User: The target is a YbjN domain-containing protein. Where on it does this 65-residue minibinder sit?

Target sequence: MHPGRAAAPSRRPVSRPRKSDSGLSEEDGERDDGAPIEALEAYFEARGWACERSGEGEIIASAPGSWAQYELRGVWRPDDQVLQFLAFPDIKVAADKRGPIYEAVGLINEQLWIGHFEMWSGSGLIVFRHAVLIDNGEGEGLTLEQAEAIAEAALEECERFYPVFQFVLWGGKTPAEAISAALIDTHGEA

Starting binder: NLKELQRKLRIQQILIKYGEGELKDAIEDGDEDNARDLAFQLKQAYAREKELKKMIAEEKARRAQ

Structure prediction before any mutation:
């Protein structure tokens, strides 16, 4: 039994019974338009990371890493019930290196549990992105523990794969060679 | 985690060596914009190397307690 995605029940296109409509007023409690962002903010502040909200639907934070200062962004769109979480590992790909990087992204993404890396074609920026459907109607929407899980997963993947991108960019390695080089060093095996 | 910090330092030093080669090639090719970008990125990489060395020294001192 795989109910699958509590955040994405789209696999069952029409499965909820409809309530009858009284036509006068509805009182199920007020949705908190900023709740997922507040959970992220609480987590960033708990970690001591500088962060700044931009309106009700966006937060930006700066987290230290081994390879770079990582920019984190949470983008909440309540009408869609989607939180997009972005992590920028401070890698910009020059136009002549983008082909190998597309291949590296593909091979890296095979190894991810959640989220994915992508390269934005206009800027050349490497981005980790994870989108979450959040049902804000029954509870808090996003808990502090969930905010931690999302942010830490993004940071862990940036930490793990930053060297792979740089081996391609600076080391002249093919994507397969770069992954092998980074994995051998990560495991400490000869 | 001392072993992990030491592994990251070794990787950073390898990346610096590659970046220095890329900068040399950019200079030889007359690619001034790329050379400027690489020089800036290398400065940041040297700073990260220095910070990793500092963290390793601090972790060794903490373990000596």
């Amino acid at each position: 039994m795989h109910p699958g995605r509590a955040a994405a029940p789209s696999r069952r296109p029409v499965s909820r019974p409809r309530k009858s409509d009284s036509g006068l007023s509805e009182e199920d409690g007020e949705r908190d338009d900023g709740a997922p962002i507040e959970a992220l903010e609480a987590y960033f502040e708990a970690r001591g990371w500088a962060c700044e909200r931009s309106g009700e639907g966006e937060i930006i934070a700066s987290a230290p890493g081994s390879w770079a200062q990582y920019e984190l962004r949470g983008v909440w769109r309540p009408d869609d019930q989607v939180l997009q979480f972005l992590a920028f590992p401070d890698i910009k790909v020059a136009a002549d290196k983008r082909g190998p990087i597309y291949e590296a992204v593909g091979l890296i993404n095979e190894q991810l549990w959640i989220g994915h890396f992508e390269m934005w074609s206009g800027s050349g920026l490497i981005v980790f992105r994870h989108a979450v459907l959040i049902d804000n109607g029954e509870g808090e929407g996003l808990t502090l523990e969930q905010a931690e899980a999302i942010a830490e997963a993004a940071l862990e993947e940036c930490e793990r794969f930053y060297p792979v991108f740089q081996f391609v960019l600076w080391g002249g390695k093919t994507p397969a060679e770069a992954i092998s080089a980074a994995l051998i060093d990560t495991h400490g095996e000869a | 985690n001392l072993k992990e910090l030491q592994r990251k330092l070794r990787i950073q030093q390898i990346l610096i060596k590659y970046g220095e080669g890329e900068l040399k090639d950019a200079i030889e090719d007359g690619d001034e914009d790329n050379a400027r970008d690489l020089a800036f990125q290398l400065k940041q990489a040297y700073a990260r190397e220095k910070e990793l060395k500092k963290m390793i020294a601090e972790e060794k001192a903490r373990r000596a307690q």

Model: The site combines a target loop carrying Ser66 and Trp67 with a helical surface that includes Pro163, Phe167, Trp170 and Asp185. The binder's first helix makes most of the starting contacts, with support from its second. All structures and binding effects here are computed, and however reasonable they look, none has been measured.

User: What do the binder mutations p.Asp37Tyr and p.Gln44Tyr do together?

Model: Both sit in the second helix, where neither original residue has a steady target contact. The mutant ranks far better and becomes the incumbent, the design on which further mutations are made and judged. Tyr37 hydrogen-bonds to the target backbone at Asp90 and Lys92. Tyr44 does so at Gly65 and Ala68, while lying against target Trp67, Ala68 and Gln69. The longer reach of tyrosine may matter, but this pair cannot apportion the credit.

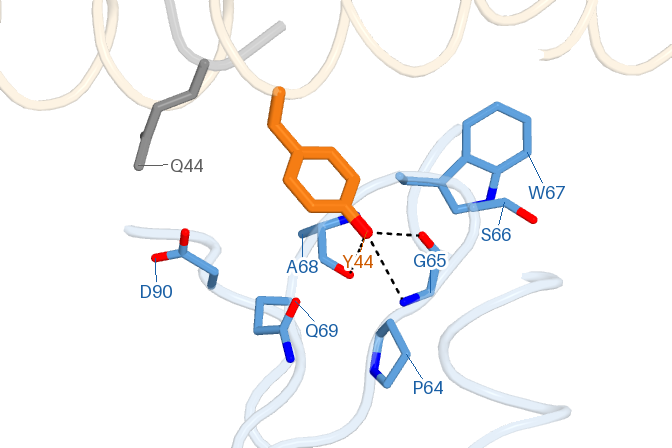
Binder p.Gln44Tyr near target Gly65, Trp67 and Ala68, with the old side chain gray, the new one orange and target residues blue. The close-ups each come from a single predicted structure, whose polar contacts are dashed; some don't hold up in repeat predictions, and the text doesn't count them.

User: What about p.Tyr18Lys?

Model: Tyr18, in the first helix, rests against target Phe167, Trp170 and Gly171. Lysine is expected to reduce affinity greatly. No reliable binding arrangement emerges, probably because a flexible, charged chain cannot replace a ring on this aromatic patch.

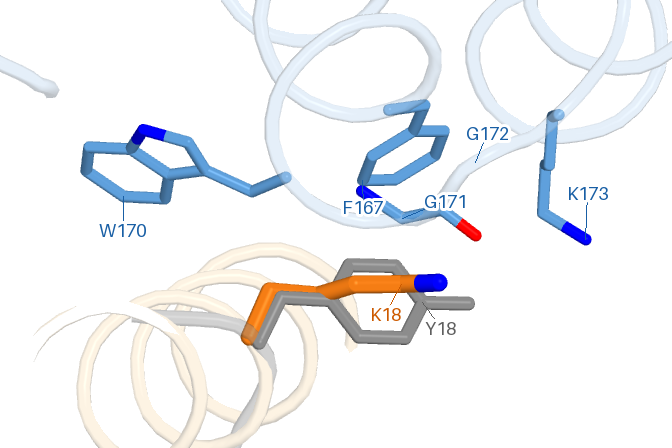
Binder p.Tyr18Lys, overlaid on the incumbent's pose, near target Phe167, Trp170 and Gly171.

User: And p.Gly19Trp, next door?

Model: Gly19 only grazes target Trp170. This mutation is predicted to be strongly deleterious. Tryptophan reaches target Tyr162, Gln166 and Trp170, but binder Gln41 loses its hydrogen bond to the backbone of target Asp90. The bulk may crowd the interface, so added contact need not mean a better fit.

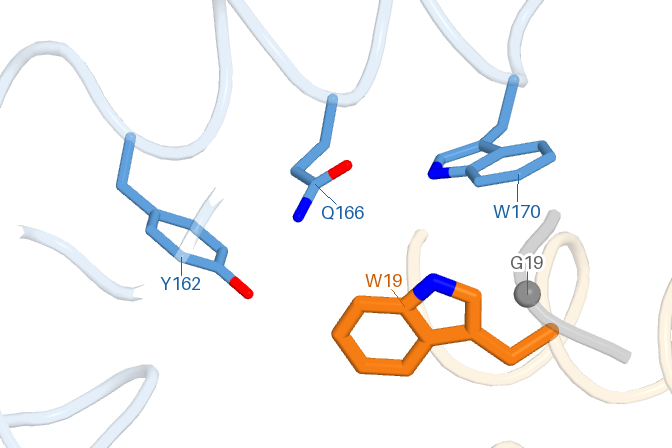
Binder p.Gly19Trp beside target Tyr162, Gln166 and Trp170.

User: How does p.Tyr44Phe fare?

Model: Tyr44 bonds to the backbone of target Gly65 and Ala68 and lies along that loop. Phenylalanine ranks worse. The ring still meets target Trp67 and Ala68, but the hydrogen bonds and the Gln69 contact disappear, suggesting that the hydroxyl matters.

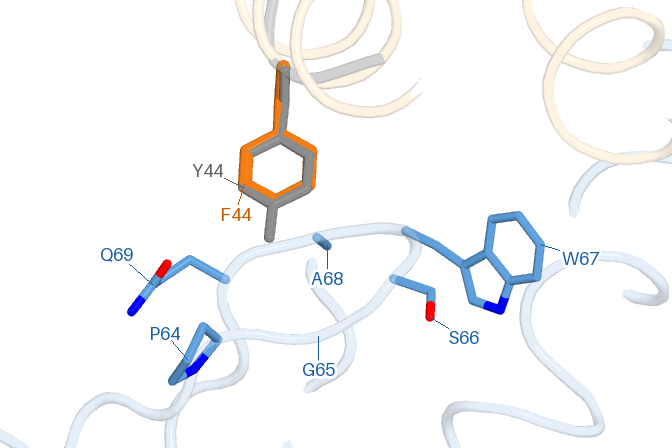
Binder p.Tyr44Phe with target Gly65, Trp67, Ala68 and Gln69.

User: What happens with p.Tyr37Asn?

Model: Tyr37 bonds to the backbone of target Asp90 and Lys92. The swap is predicted to be neutral, and the incumbent stays. Asparagine makes no lasting contact, and binder Gln41 loses a bond to target Tyr162. These bonds appear dispensable, which points to Tyr44 as the main source of the earlier gain.

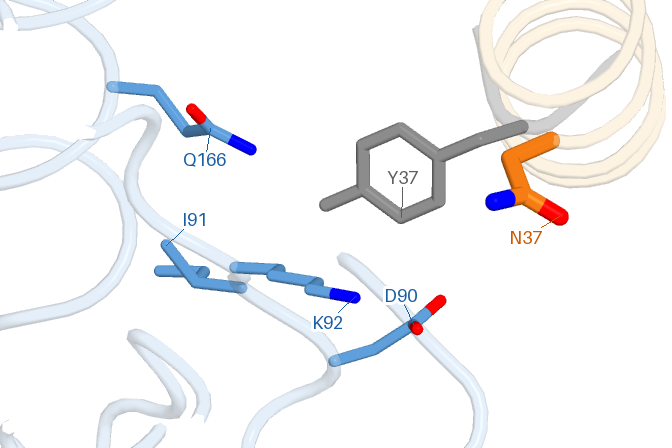
Binder p.Tyr37Asn near target Asp90 and Lys92.

User: What does p.Tyr18Trp do?

Model: The tyrosine covers target Phe167, Trp170 and Gly171. Tryptophan is computed to be highly unfavorable. It leaves Trp170 and picks up target Lys173 and Ala181 as the binder shifts, and binder Leu15 loses target Trp67 and Tyr162. With lysine also poor, the site seems to need a ring of about tyrosine's size.

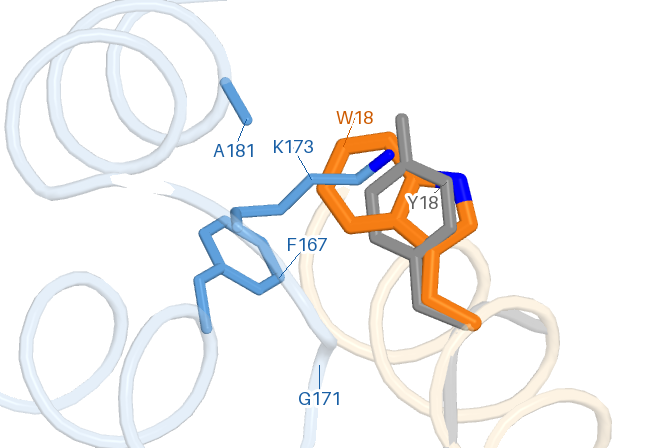
Binder p.Tyr18Trp, with the incumbent overlaid on the mutant's pose, near target Phe167, Lys173 and Ala181.

User: And p.Ile11Phe?

Model: Ile11, in the first helix, nestles against target Trp67 and Pro163. Phenylalanine is expected to hurt badly. The binder can no longer be placed with confidence, perhaps because the rigid ring is too large for that space.

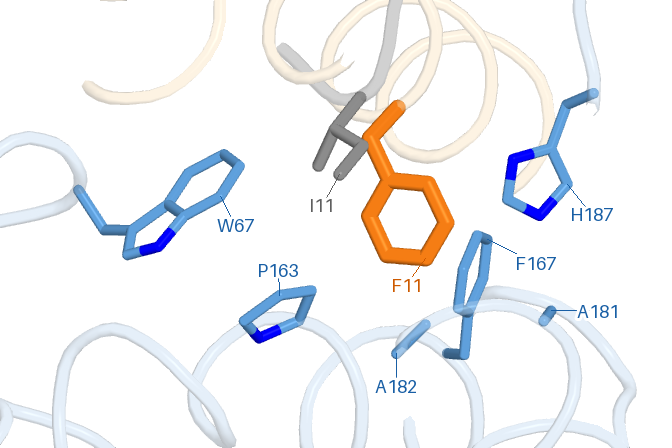
Binder p.Ile11Phe among target Trp67, Pro163 and Phe167.

User: How about p.Gln41Asn?

Model: Gln41, in the second helix, touches target Trp170 and hydrogen-bonds to target Tyr162 and the Asp90 backbone. The mutant ranks about the same and is not kept. The shorter amide retains only the Tyr162 bond, so the other contacts probably add little.

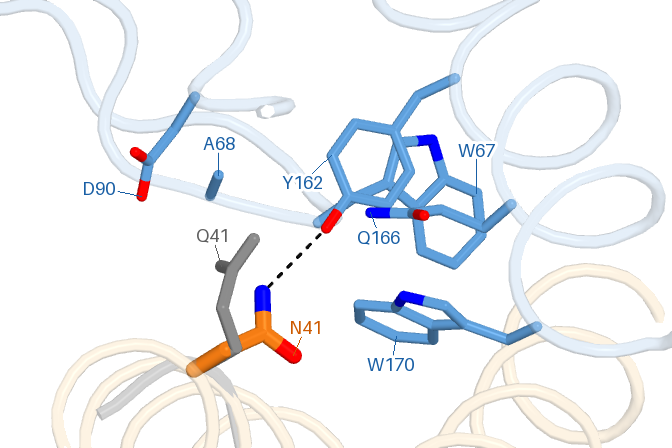
Binder p.Gln41Asn with target Asp90, Tyr162 and Trp170.

User: What comes of p.Tyr44Thr?

Model: Tyr44 spans target Trp67, Ala68 and Gln69 while bonding to the loop backbone. Threonine ranks far worse, and the modelled placement becomes uncertain. It has a hydroxyl, but presumably lacks the reach and packing surface that the ring provides.

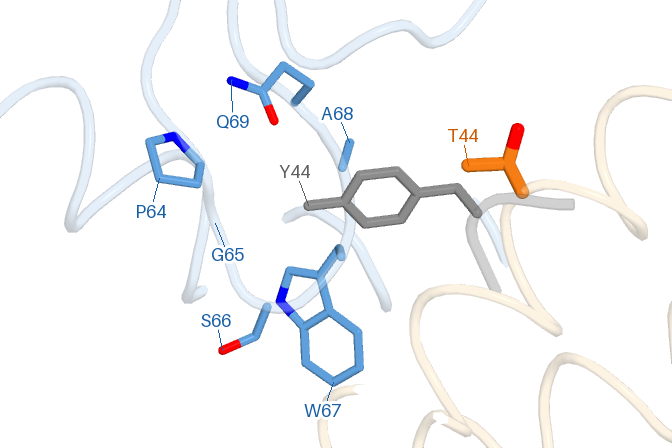
Binder p.Tyr44Thr beside target Gly65, Trp67 and Ala68.

User: Suppose p.Tyr37Asn is combined with p.Tyr44Trp?

Model: These tyrosines engage the target backbone, Tyr37 at Asp90 and Lys92, and Tyr44 at Gly65 and Ala68. The pair is expected to reduce affinity sharply. Neither replacement holds a steady contact, and binder Gln41 and Arg48 lose hydrogen bonds too. Since p.Tyr37Asn alone is neutral, tryptophan is the likely cause, perhaps being too broad to lie along the loop.

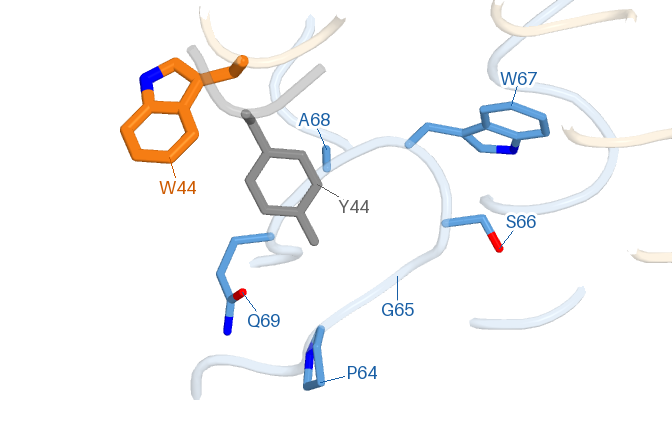
Binder p.Tyr44Trp near target Gly65, Trp67 and Ala68.

User: What about p.Ala45Met?

Model: Ala45, in the second helix, has no consistent contact with the target. Methionine is predicted to be beneficial, and this mutant becomes the incumbent. It reaches target Tyr162 and Trp170, where a flexible, nonpolar chain can plausibly mold itself to the aromatic rings.

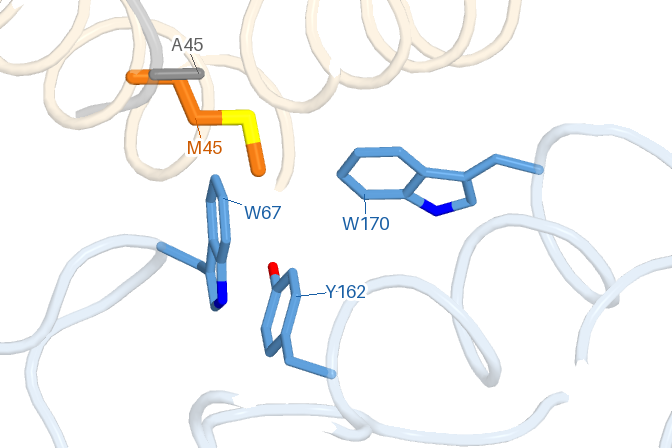
Binder p.Ala45Met with target Trp67, Tyr162 and Trp170.

User: And p.Gln12Leu?

Model: Gln12, in the first helix, bonds to the backbone of target Ser66 and leans on target Trp67. Leucine is expected to enhance affinity and is carried forward into the incumbent. It gives up the hydrogen bond but keeps the Trp67 contact. A hydrophobic chain probably suits that ring better than an amide, which is costly to remove from water.

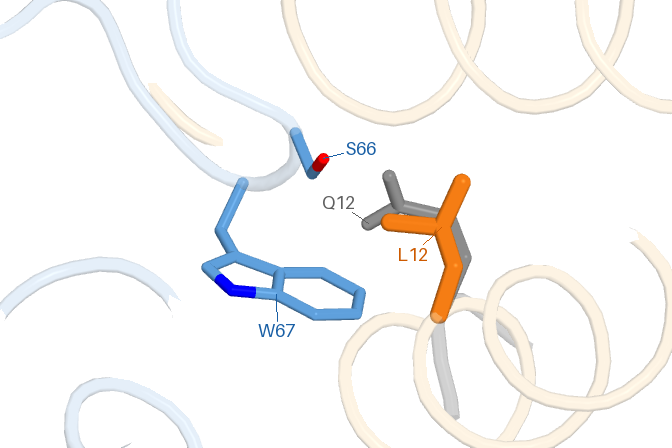
Binder p.Gln12Leu beside target Ser66 and Trp67.

User: How does p.Leu38Val compare?

Model: Leu38, in the second helix, touches target Trp170. Valine is computed to make little difference, so leucine stays. The smaller chain still meets Trp170, which may be all this position needs, while nearby hydrogen bonds rearrange.

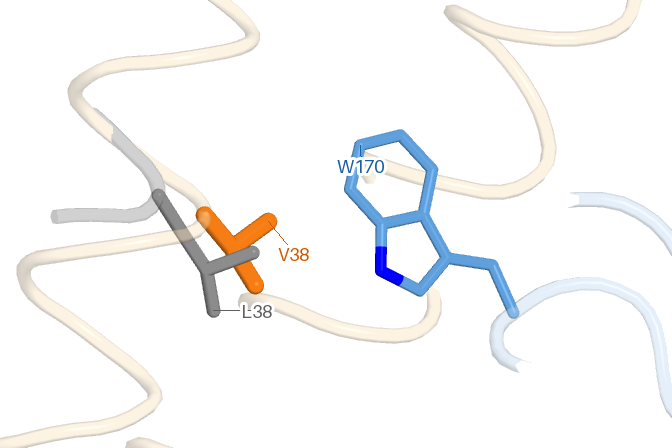
Binder p.Leu38Val next to target Trp170.

User: What of p.Arg10Val with p.Ile11Val?

Model: In the first helix, Arg10 merely brushes target Asp185 and Glu189, while Ile11 contacts target Trp67, Pro163 and Asp185. The mutant ranks level with the incumbent and is not adopted. Val10 has no stable partner, and Val11 keeps target Trp67 and Pro163. Unlike phenylalanine, a compact branched chain apparently fits at position 11.

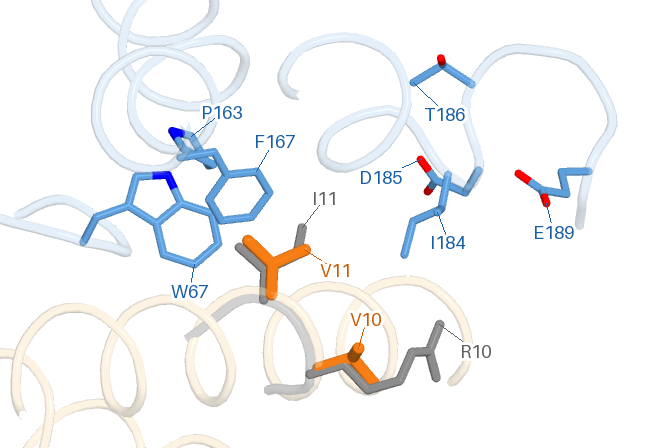
Binder p.Arg10Val and p.Ile11Val near target Trp67, Pro163, Asp185 and Glu189.

User: And p.Arg7Glu with p.Glu22Leu?

Model: Toward opposite ends of the first helix, Arg7 lies against target Asp185 and Thr186, and Glu22 against target Trp170. Together the mutations are expected neither to help nor to hurt, leaving the incumbent in place. Glu7 keeps the Asp185 contact and Leu22 keeps Trp170. Charge may matter little at these edges, though opposing effects could cancel.

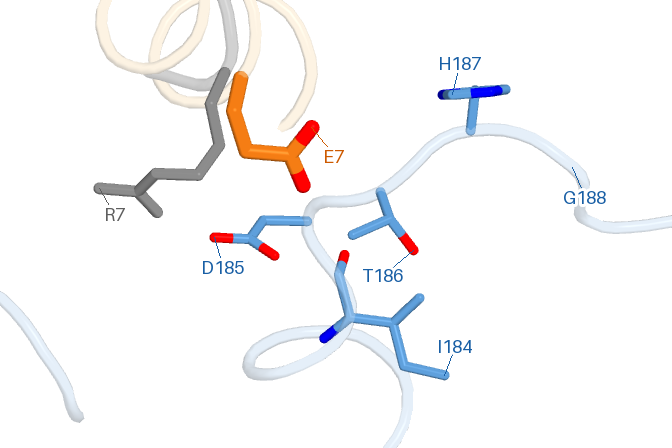
Binder p.Arg7Glu beside target Asp185 and Thr186.

User: Which design ranks best overall?

Model: The one carrying p.Gln12Leu, p.Asp37Tyr, p.Gln44Tyr and p.Ala45Met. It ranks far better than the start, and its interface is predicted with confidence.

Its sequence: NLKELQRKLRILQILIKYGEGELKDAIEDGDEDNARYLAFQLKYMYAREKELKKMIAEEKARRAQ

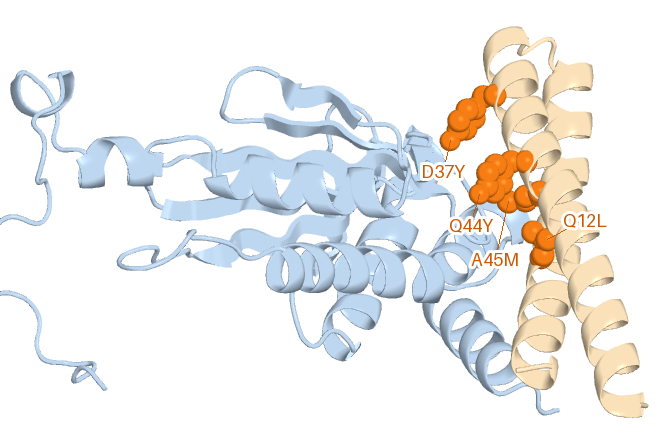
The whole final complex, with the target pale blue, the binder pale orange and side chains that differ from the start as orange spheres.

User: So what does this target want from a binder?

Model: The predictions favor well-sized side chains around the target's aromatic residues. On the binder, that means tyrosine at 18, against target Phe167 and Trp170, and tyrosine at 44, with its ring on target Trp67 and its hydroxyl available to the loop backbone. They also favor a compact branched residue at 11, leucine at 12 beside target Trp67, and methionine at 45 against target Tyr162 and Trp170.

Binder positions 7, 10, 22, 37, 38 and 41 tolerate the substitutions tried, even when some hydrogen bonds are lost. The predictions argue against tryptophan at 18, 19 or 44, phenylalanine at 11, lysine at 18, and removing either the ring or the hydroxyl of Tyr44.